# Side-chain changes in a minibinder against RecX

The target is the bacterial regulatory protein RecX.

Target sequence: MQALSKTVYNSALEMLARREHSYLELTNKLAQQYQADDIEQALDKLKSQNYQSDQRFANEFVQMRFNQGKGSIKIAMDLKQRGIDNFDLSAYDFFALAKEVRVSKYGEVSPSNYKEKSKQQRFLQSRGFGFDEINCSFELSS

Starting minibinder sequence: SKEARDAFLYNYLESLQKRVARLERKLAAVGDKDSMEANILRYQIFLTKVLIELPESEIEAVKAS

Predicted starting complex, target first:
Amino acid sequence: MQALSKTVYNSALEMLARREHSYLELTNKLAQQYQADDIEQALDKLKSQNYQSDQRFANEFVQMRFNQGKGSIKIAMDLKQRGIDNFDLSAYDFFALAKEVRVSKYGEVSPSNYKEKSKQQRFLQSRGFGFDEINCSFELSS
Amino acid sequence: SKEARDAFLYNYLESLQKRVARLERKLAAVGDKDSMEANILRYQIFLTKVLIELPESEIEAVKAS
């Protein structure tokens, strides 16, 4: 029992040494090999040592995904899947990001035909941008 | 076998030491030492060193298949 908890603890610590993880993300990954009680004991210890932190994970995750050009809907969904609800994204300008991502891929000139515009909209949607962010990305500077 | 375990332990610890060295080089190259990037690297170095200091009896648990 105690030896298995040390085994889980060390496995989780190796994962945390490579990057931040949420508690739920670690739980789900470790459940492939270990029992729930052993996982909880190990992760509660790591959390108490501040080696695991949902807040640090979320801060790092959001900044990295924003820098990769991922939209707010995708980021919020990915956080929820990792046990983080209601993370405040307001510090990030997703309207500016959506425009930057579109212009980087297709050029500054907005499409004049509907088929090309629909293609660009689907691309931005696939990156996780919302309807208003996508629409504003086509607006001219006037 | 003892030979296989000793080789695995050596390779694992060597990989952790190389990881620390790589992370330290990345940290040295970061311009803003108070940035989130620098803080992430410091924490990764810290936890990797914690792994290096674990007793041998506990190291097998961190073997990734």

All structures and binding effects described here are computed, not measured.

## 1. Variant L16H

L16, on the binder's first helix, only grazes target E14. Variant L16H is predicted to preserve affinity, and the starting design remains the best so far. The histidine cannot be placed reliably, but the tie suggests that leucine's marginal contact contributes little.

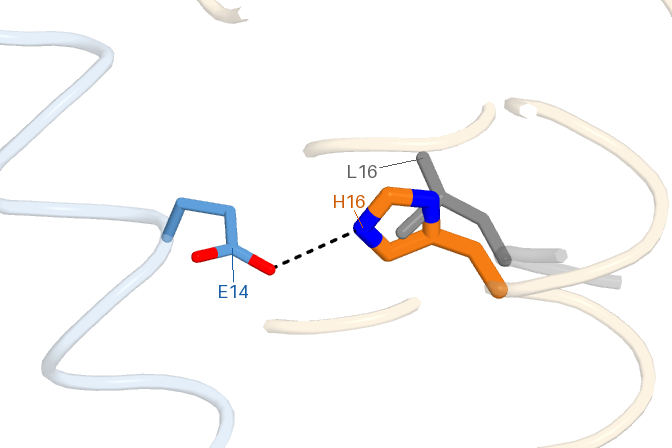
L16H beside target E14, with the old side chain in gray, the new one in orange and the target in blue. Here and below, any dashes link polar atoms that lie close in one sampled model; a bond that most other predictions lack is treated as absent in the text.

## 2. Variant L47T, E58K

On the binder's second helix, L47 nestles against target L13, L16, A17 and Y51. Binder E58 contacts target K6 and N10, forming a salt bridge with the lysine. Together, the changes are predicted to hurt binding, and neither is kept.

No dependable structure emerges. Threonine may cover the hydrophobic patch poorly, and lysine may repel target K6, but the two effects cannot be separated.

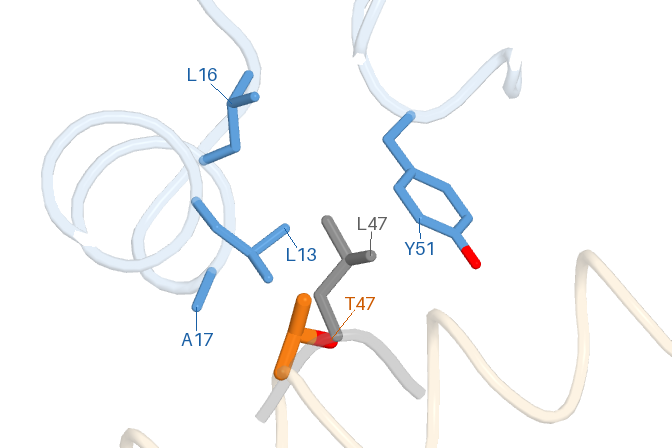
L47T with target L13, L16, A17 and Y51.

## 3. Variant L54V, A61F

Binder L54 rests against target N10, and binder A61 against target T7. For this variant, we'd expect weaker binding than for the best design so far, which stays in place. The new geometry is uncertain: valine may be too short or less suited to a helix, or phenylalanine may crowd a space that fits alanine.

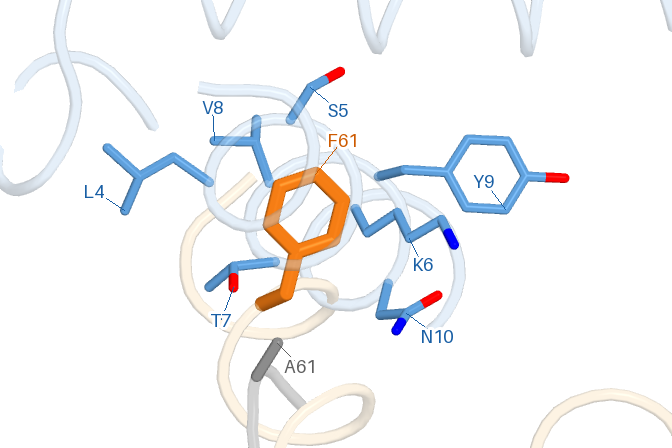
A61F overlaid on the earlier pose, with target residues L4 through N10.

## 4. Variant I40L

Binder I40, on the second helix, lies against target E60. Per the model, binding moves downward after I40L, so isoleucine stays. The leucine's contacts are unresolved. Since the two side chains share size and hydrophobic character, the position of the branch may matter here.

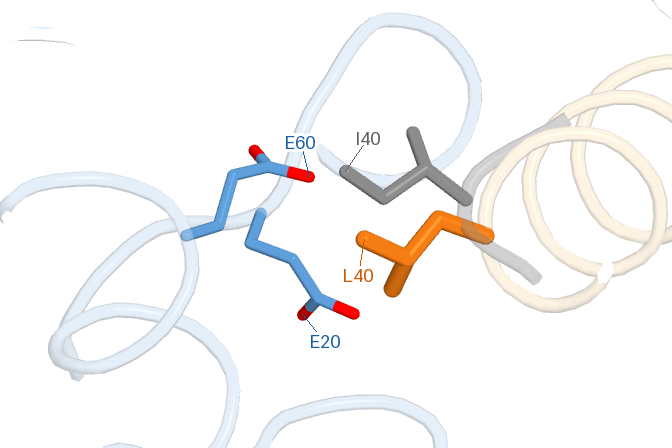
I40L overlaid on the earlier pose, with target E20 and E60.

## 5. Variant Y43R

Binder Y43, on the second helix, leans on target R56 and hydrogen-bonds both to it and to the backbone of target N50. Variant Y43R is predicted to enhance affinity greatly and becomes the best design so far.

The arginine forms a salt bridge with target E20 while still lying against target R56. The binder shifts, so its A61 leaves target T7 and its V62 leaves target E14. The new charge pair plausibly outweighs both these losses and the nearby like charge, though the shift itself may contribute.

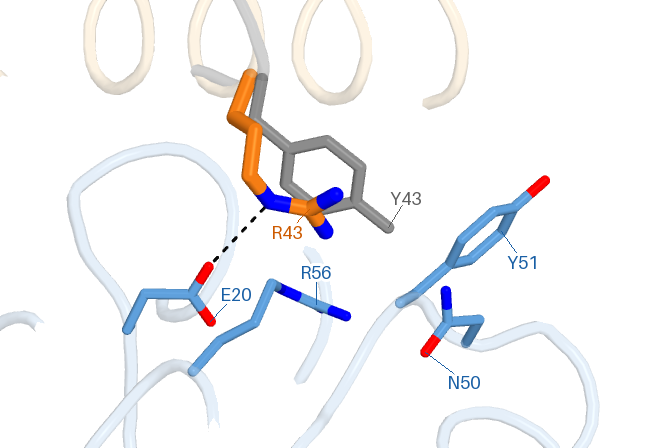
Y43R with target E20, N50, Y51 and R56.

## 6. Variant R43E

Binder R43 pairs with target E20 and sits next to target R56. The R43E change is predicted to hurt binding severely, and arginine is retained. Although no reliable pose is available, the result suggests that facing target E20 with a negative charge costs more than any attraction to target R56 returns.

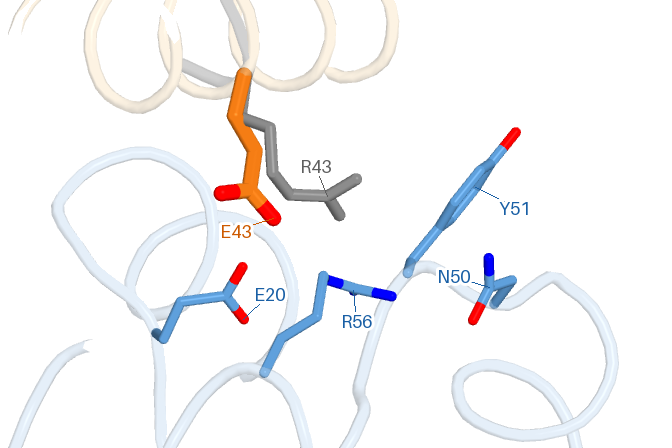
R43E overlaid on the earlier pose, with target E20, N50, Y51 and R56.

## 7. Variant Q44I, T48D

On the binder's second helix, Q44 hydrogen-bonds to the backbone of target R18, while T48 brushes target A17. We'd expect this variant to bind far more weakly than the best design so far, and it is set aside.

Its arrangement on the target is uncertain. Isoleucine's side chain cannot make the hydrogen bond, and aspartate may be costly to shield from water, so either could contribute.

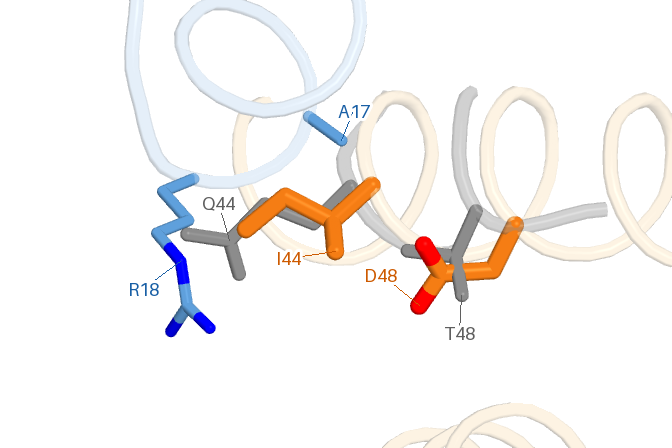
Q44I and T48D overlaid on the earlier pose, with target A17 and R18.

## 8. Variant Q44H

Here binder Q44, the partner of the target R18 backbone, changes alone. Modelled binding moves sharply downward after Q44H, so glutamine stays.

The histidine rests on target R19, and the hydrogen bond is gone. Polarity alone seems insufficient: a rigid ring probably cannot position a bonding group as the flexible glutamine does.

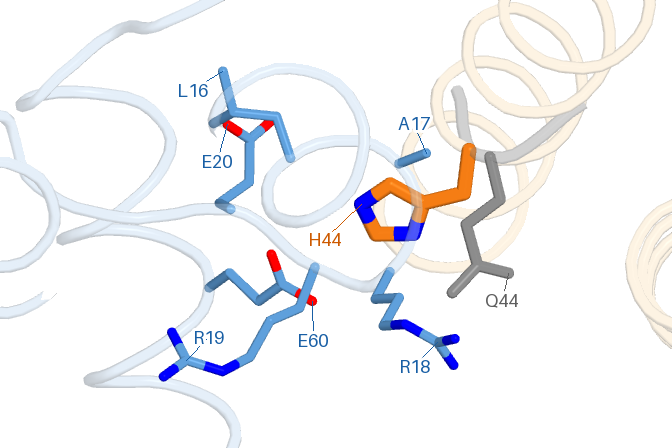
Q44H with target residues L16 through E20, and E60.

## 9. Variant L9F, T48D

Binder L9, on the first helix, has no persistent target contact, and binder T48 lightly touches target A17. The variant is predicted to lower affinity and is not carried forward.

Binder F9 also finds no steady partner, while D48 gains a salt bridge with target R18 and binder M36 meets target E60. These added contacts do not explain the decline. Aspartate's poor helix propensity or phenylalanine's bulk might impose a cost that they cannot repay.

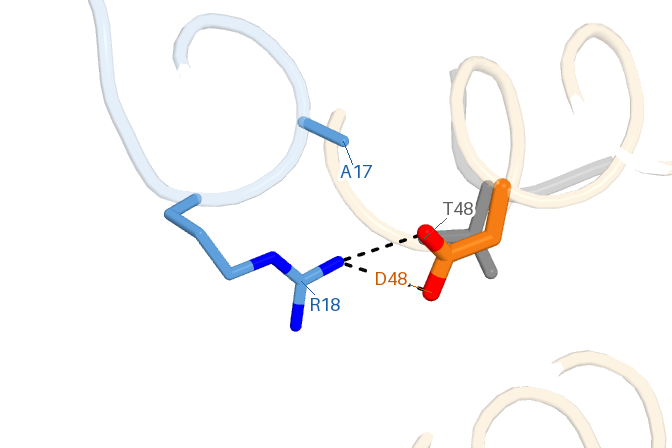
T48D with target A17 and R18.

## 10. Variant L47R, L54S

In the current pose, binder L47 sits against target L16, A17 and Y51, and binder L54 against target Y9. The paired changes are predicted to hurt binding badly, and both leucines stay.

The complex cannot be modelled with confidence. Trading two hydrophobic side chains for a charged one and a small polar one probably undermines packing, though each change's share is unknown.

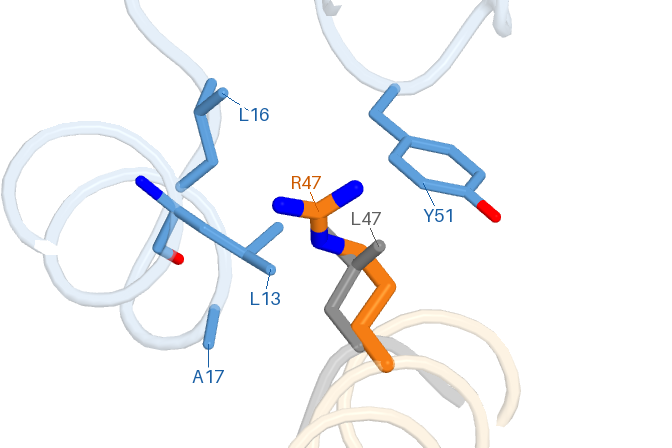
L47R overlaid on the earlier pose, with target L13, L16, A17 and Y51.

## 11. Variant Q44M

This change replaces binder Q44, hydrogen-bonded to the target R18 backbone, with a nonpolar side chain of similar length. We'd expect weaker binding than for the best design so far, so glutamine is retained.

Methionine lies against target R18 without the hydrogen bond. Its flexibility may explain why it fares less poorly than histidine, but packing apparently does not replace the amide's bond.

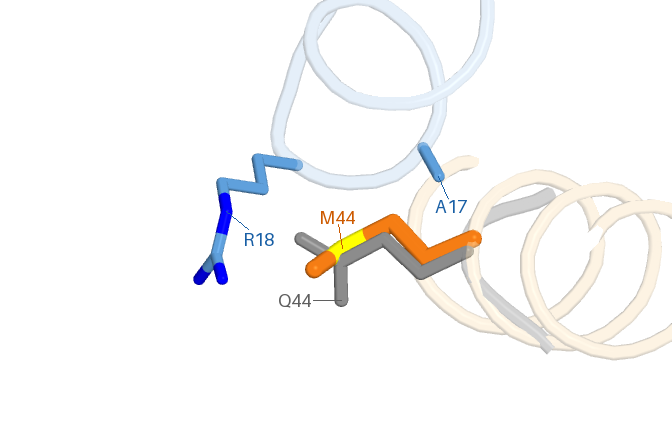
Q44M with target A17 and R18.

## 12. Variant F8E

Binder F8, on the first helix, makes no lasting contact with the target. Per the model, binding moves upward after F8E, and this variant becomes the best design so far.

The glutamate rests against target L4, and binder Y12 now reaches target L4 and K6. No new salt bridge appears, so the benefit may come from the first helix settling closer to the target's N-terminal region.

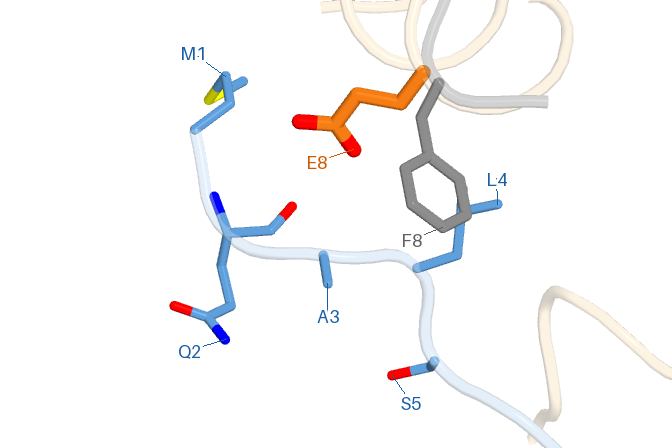
F8E with target residues M1 through S5.

## 13. Variant M36L, Q44M

Binder M36, on the second helix, contacts target Q63, and binder Q44 bonds to the target R18 backbone. The variant is predicted to lower affinity, and neither change is kept.

Binder L36 only skims target Q63, and M44 scarcely reaches target A17 and R18, although binder R43 gains a hydrogen bond to the target L16 backbone. Q44M alone is unfavorable in variant 11 and may account for the loss, leaving the effect of M36L unclear.

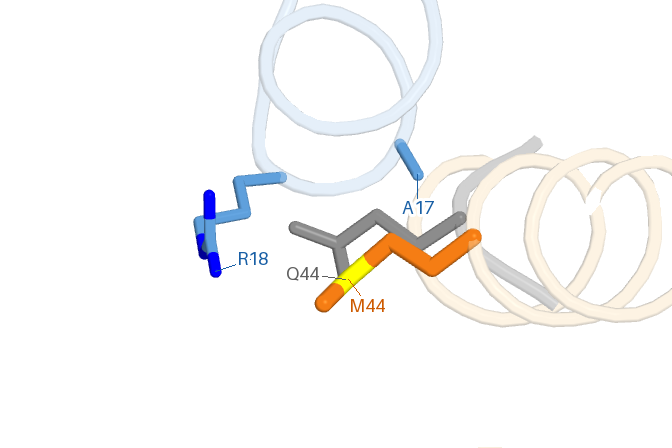
Q44M beside target A17 and R18.

## 14. Variant D6L, P55A

Neither D6 on the binder's first helix nor P55 on its second touches the target consistently. Together, the changes are predicted to help binding, and both enter the best design so far.

Binder L6 still has no steady partner, and A55 just grazes target L4, but the pose shifts. Binder R5 gains a hydrogen bond to the target A3 backbone, and binder Y12 trades target K6 for M1 and Q2. Binder V50 and L54 lose their contacts with target Y51 and Y9, respectively. Leucine and alanine suit helices better than aspartate and proline, so the gain may be indirect, and neither change can be credited alone.

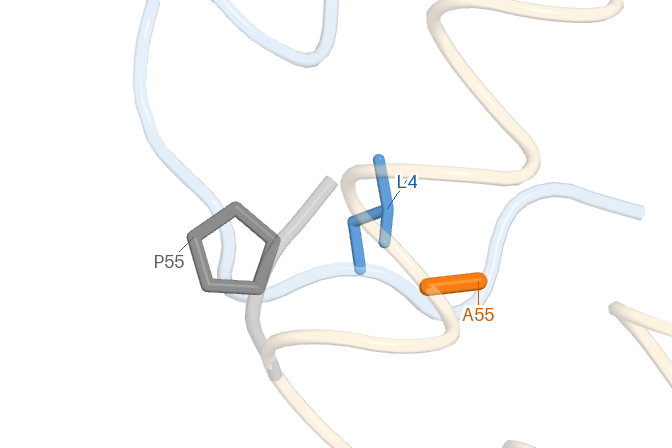
P55A near target L4, with the old binder overlaid on the new pose.

## 15. Variant R5K

Binder R5 hydrogen-bonds to the backbone of target A3. For R5K, we'd expect binding on par with the best design so far, which keeps its arginine. Lysine makes the same bond, and binder V50 regains contact with target Y51. Either long, positively charged donor appears adequate.

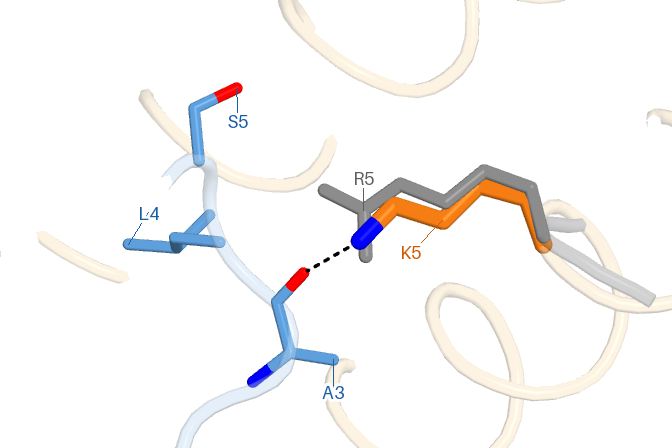
R5K with target A3, L4 and S5.

## 16. Variant E8I, L47E

Binder E8 now only brushes target A3, while binder L47 lies against target L16, A17 and Y51. Computed binding falls steeply after these changes, and both are dropped.

No trustworthy pose is obtained. A charge on the hydrophobic patch is a likely cause, consistent with the other polar replacements of L47, but E8I also removes a glutamate favored earlier.

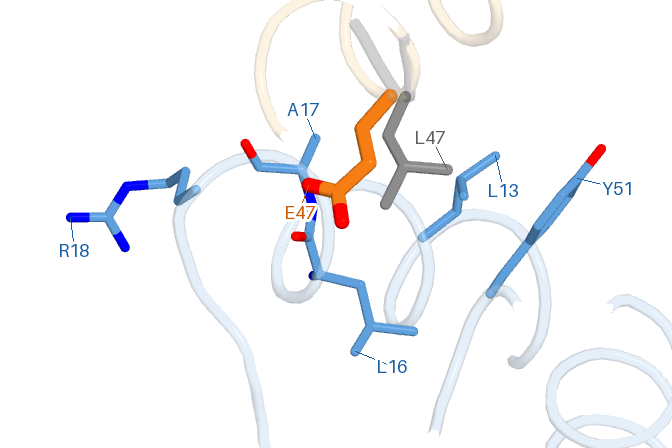
L47E overlaid on the earlier pose, with target L13, L16, A17, R18 and Y51.

## 17. Variant R19N, R43H

Binder R19, on the first helix, forms a salt bridge with target E14. Binder R43 pairs with target E20, bonds to the target N50 backbone and lies against target R56. The variant is predicted to preserve affinity, so the best design so far is unchanged.

Both salt bridges disappear, and binder N19 has no stable partner. Binder H43, however, contacts target Y51 and R56, hydrogen-bonding to the former's backbone and to the latter. Binder E8, L47 and V50 pick up target A3, L13 and Y51, respectively, while binder Y12 loses target Q2. The new contacts, with less repulsion from target R56, may offset the lost charge pairs.

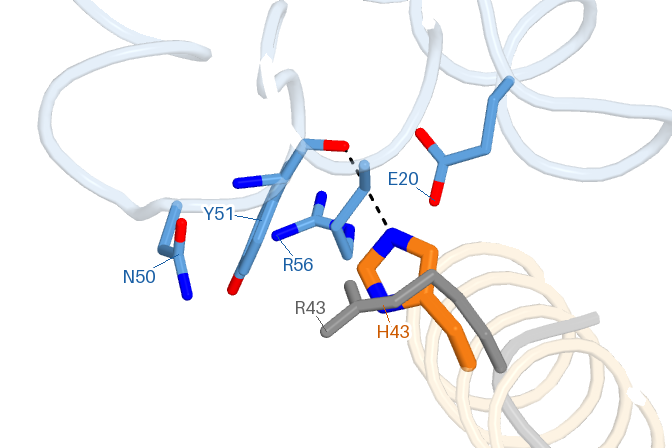
R43H with target E20, N50, Y51 and R56.

## 18. Variant R19E

This change reverses the charge of binder R19, the salt-bridge partner of target E14. R19E is predicted to be neutral for binding and is not adopted.

The glutamate makes no sustained target contact. Binder R43 adds packing against target E20 and moves its hydrogen bond from the backbone of target N50 to that of Y51, which binder V50 also touches. As variant 17 suggests too, the bridge to target E14 seems dispensable, perhaps because water competes for these charges.

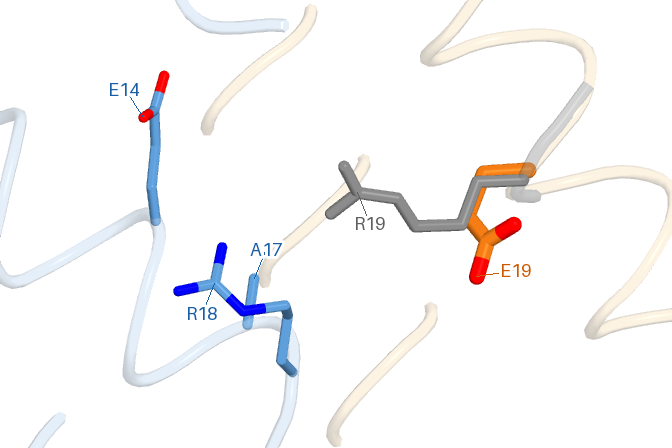
R19E with target E14, A17 and R18.

## 19. Variant A4E

Binder A4, early in the first helix, has no regular contact with the target. For A4E, we'd expect binding to match the best design so far, and alanine stays. Glutamate finds no partner either, which probably explains why the added charge matters little.

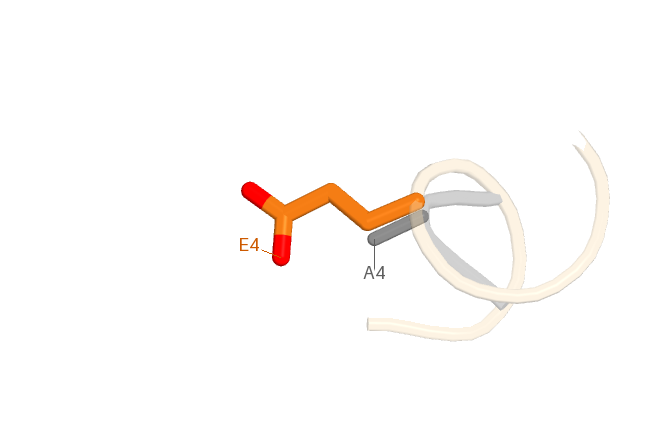
A4E, with no target residue near enough to be drawn.

## What the predictions favor against RecX

The best design overall is variant 14, which carries D6L, F8E, Y43R and P55A. It has a confidently modelled interface and is predicted to bind far better than the starting design.

Final sequence: SKEARLAELYNYLESLQKRVARLERKLAAVGDKDSMEANILRRQIFLTKVLIELAESEIEAVKAS

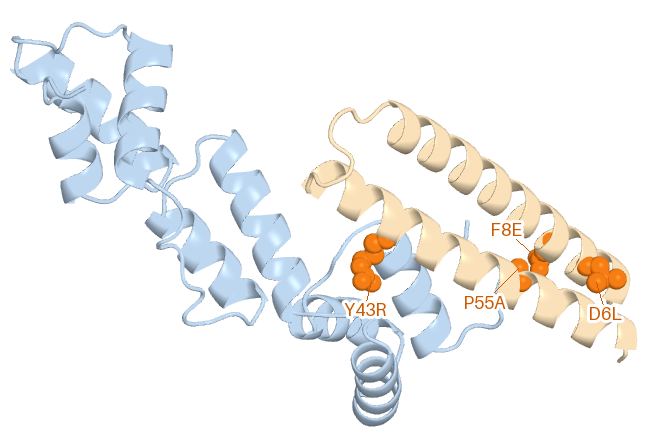
The whole final complex, with the target in pale blue, the binder in pale orange and side chains that differ from the start as orange spheres.

The binder's second helix carries the center of the interface. At position 43, the predictions favor arginine, which reaches target E20, over tyrosine and glutamate. Histidine is a possible alternative, though it is seen only alongside R19N. At position 44, they favor glutamine for its hydrogen bond to the target R18 backbone, and at position 40, isoleucine over leucine.

Hydrophobic side chains appear to suit the neighboring surface. Binder L47 covers target L16, A17 and Y51, flanked by binder F46 on target Y51 and binder L51 on target L13 and E14. Every polar replacement of L47 lowers predicted binding, although each comes with a second change.

The target's N-terminal loop offers another contact area, met by binder R5, L9, Y12, L54 and E58. Here the predictions favor glutamate over phenylalanine at binder position 8, accept arginine or lysine at 5, and favor the helix-friendly pair L6 and A55. Binder positions 4, 16 and 19 tolerate the changes tried.

The predictions argue against a negative charge at position 43, losing the amide at 44, and polar or charged residues at 47. Variants that shrink L54 or introduce D48 also fare poorly, though neither change is tested alone. A new salt bridge does not guarantee better predicted binding, and its value appears to depend on the packing and hydrogen bonds around it.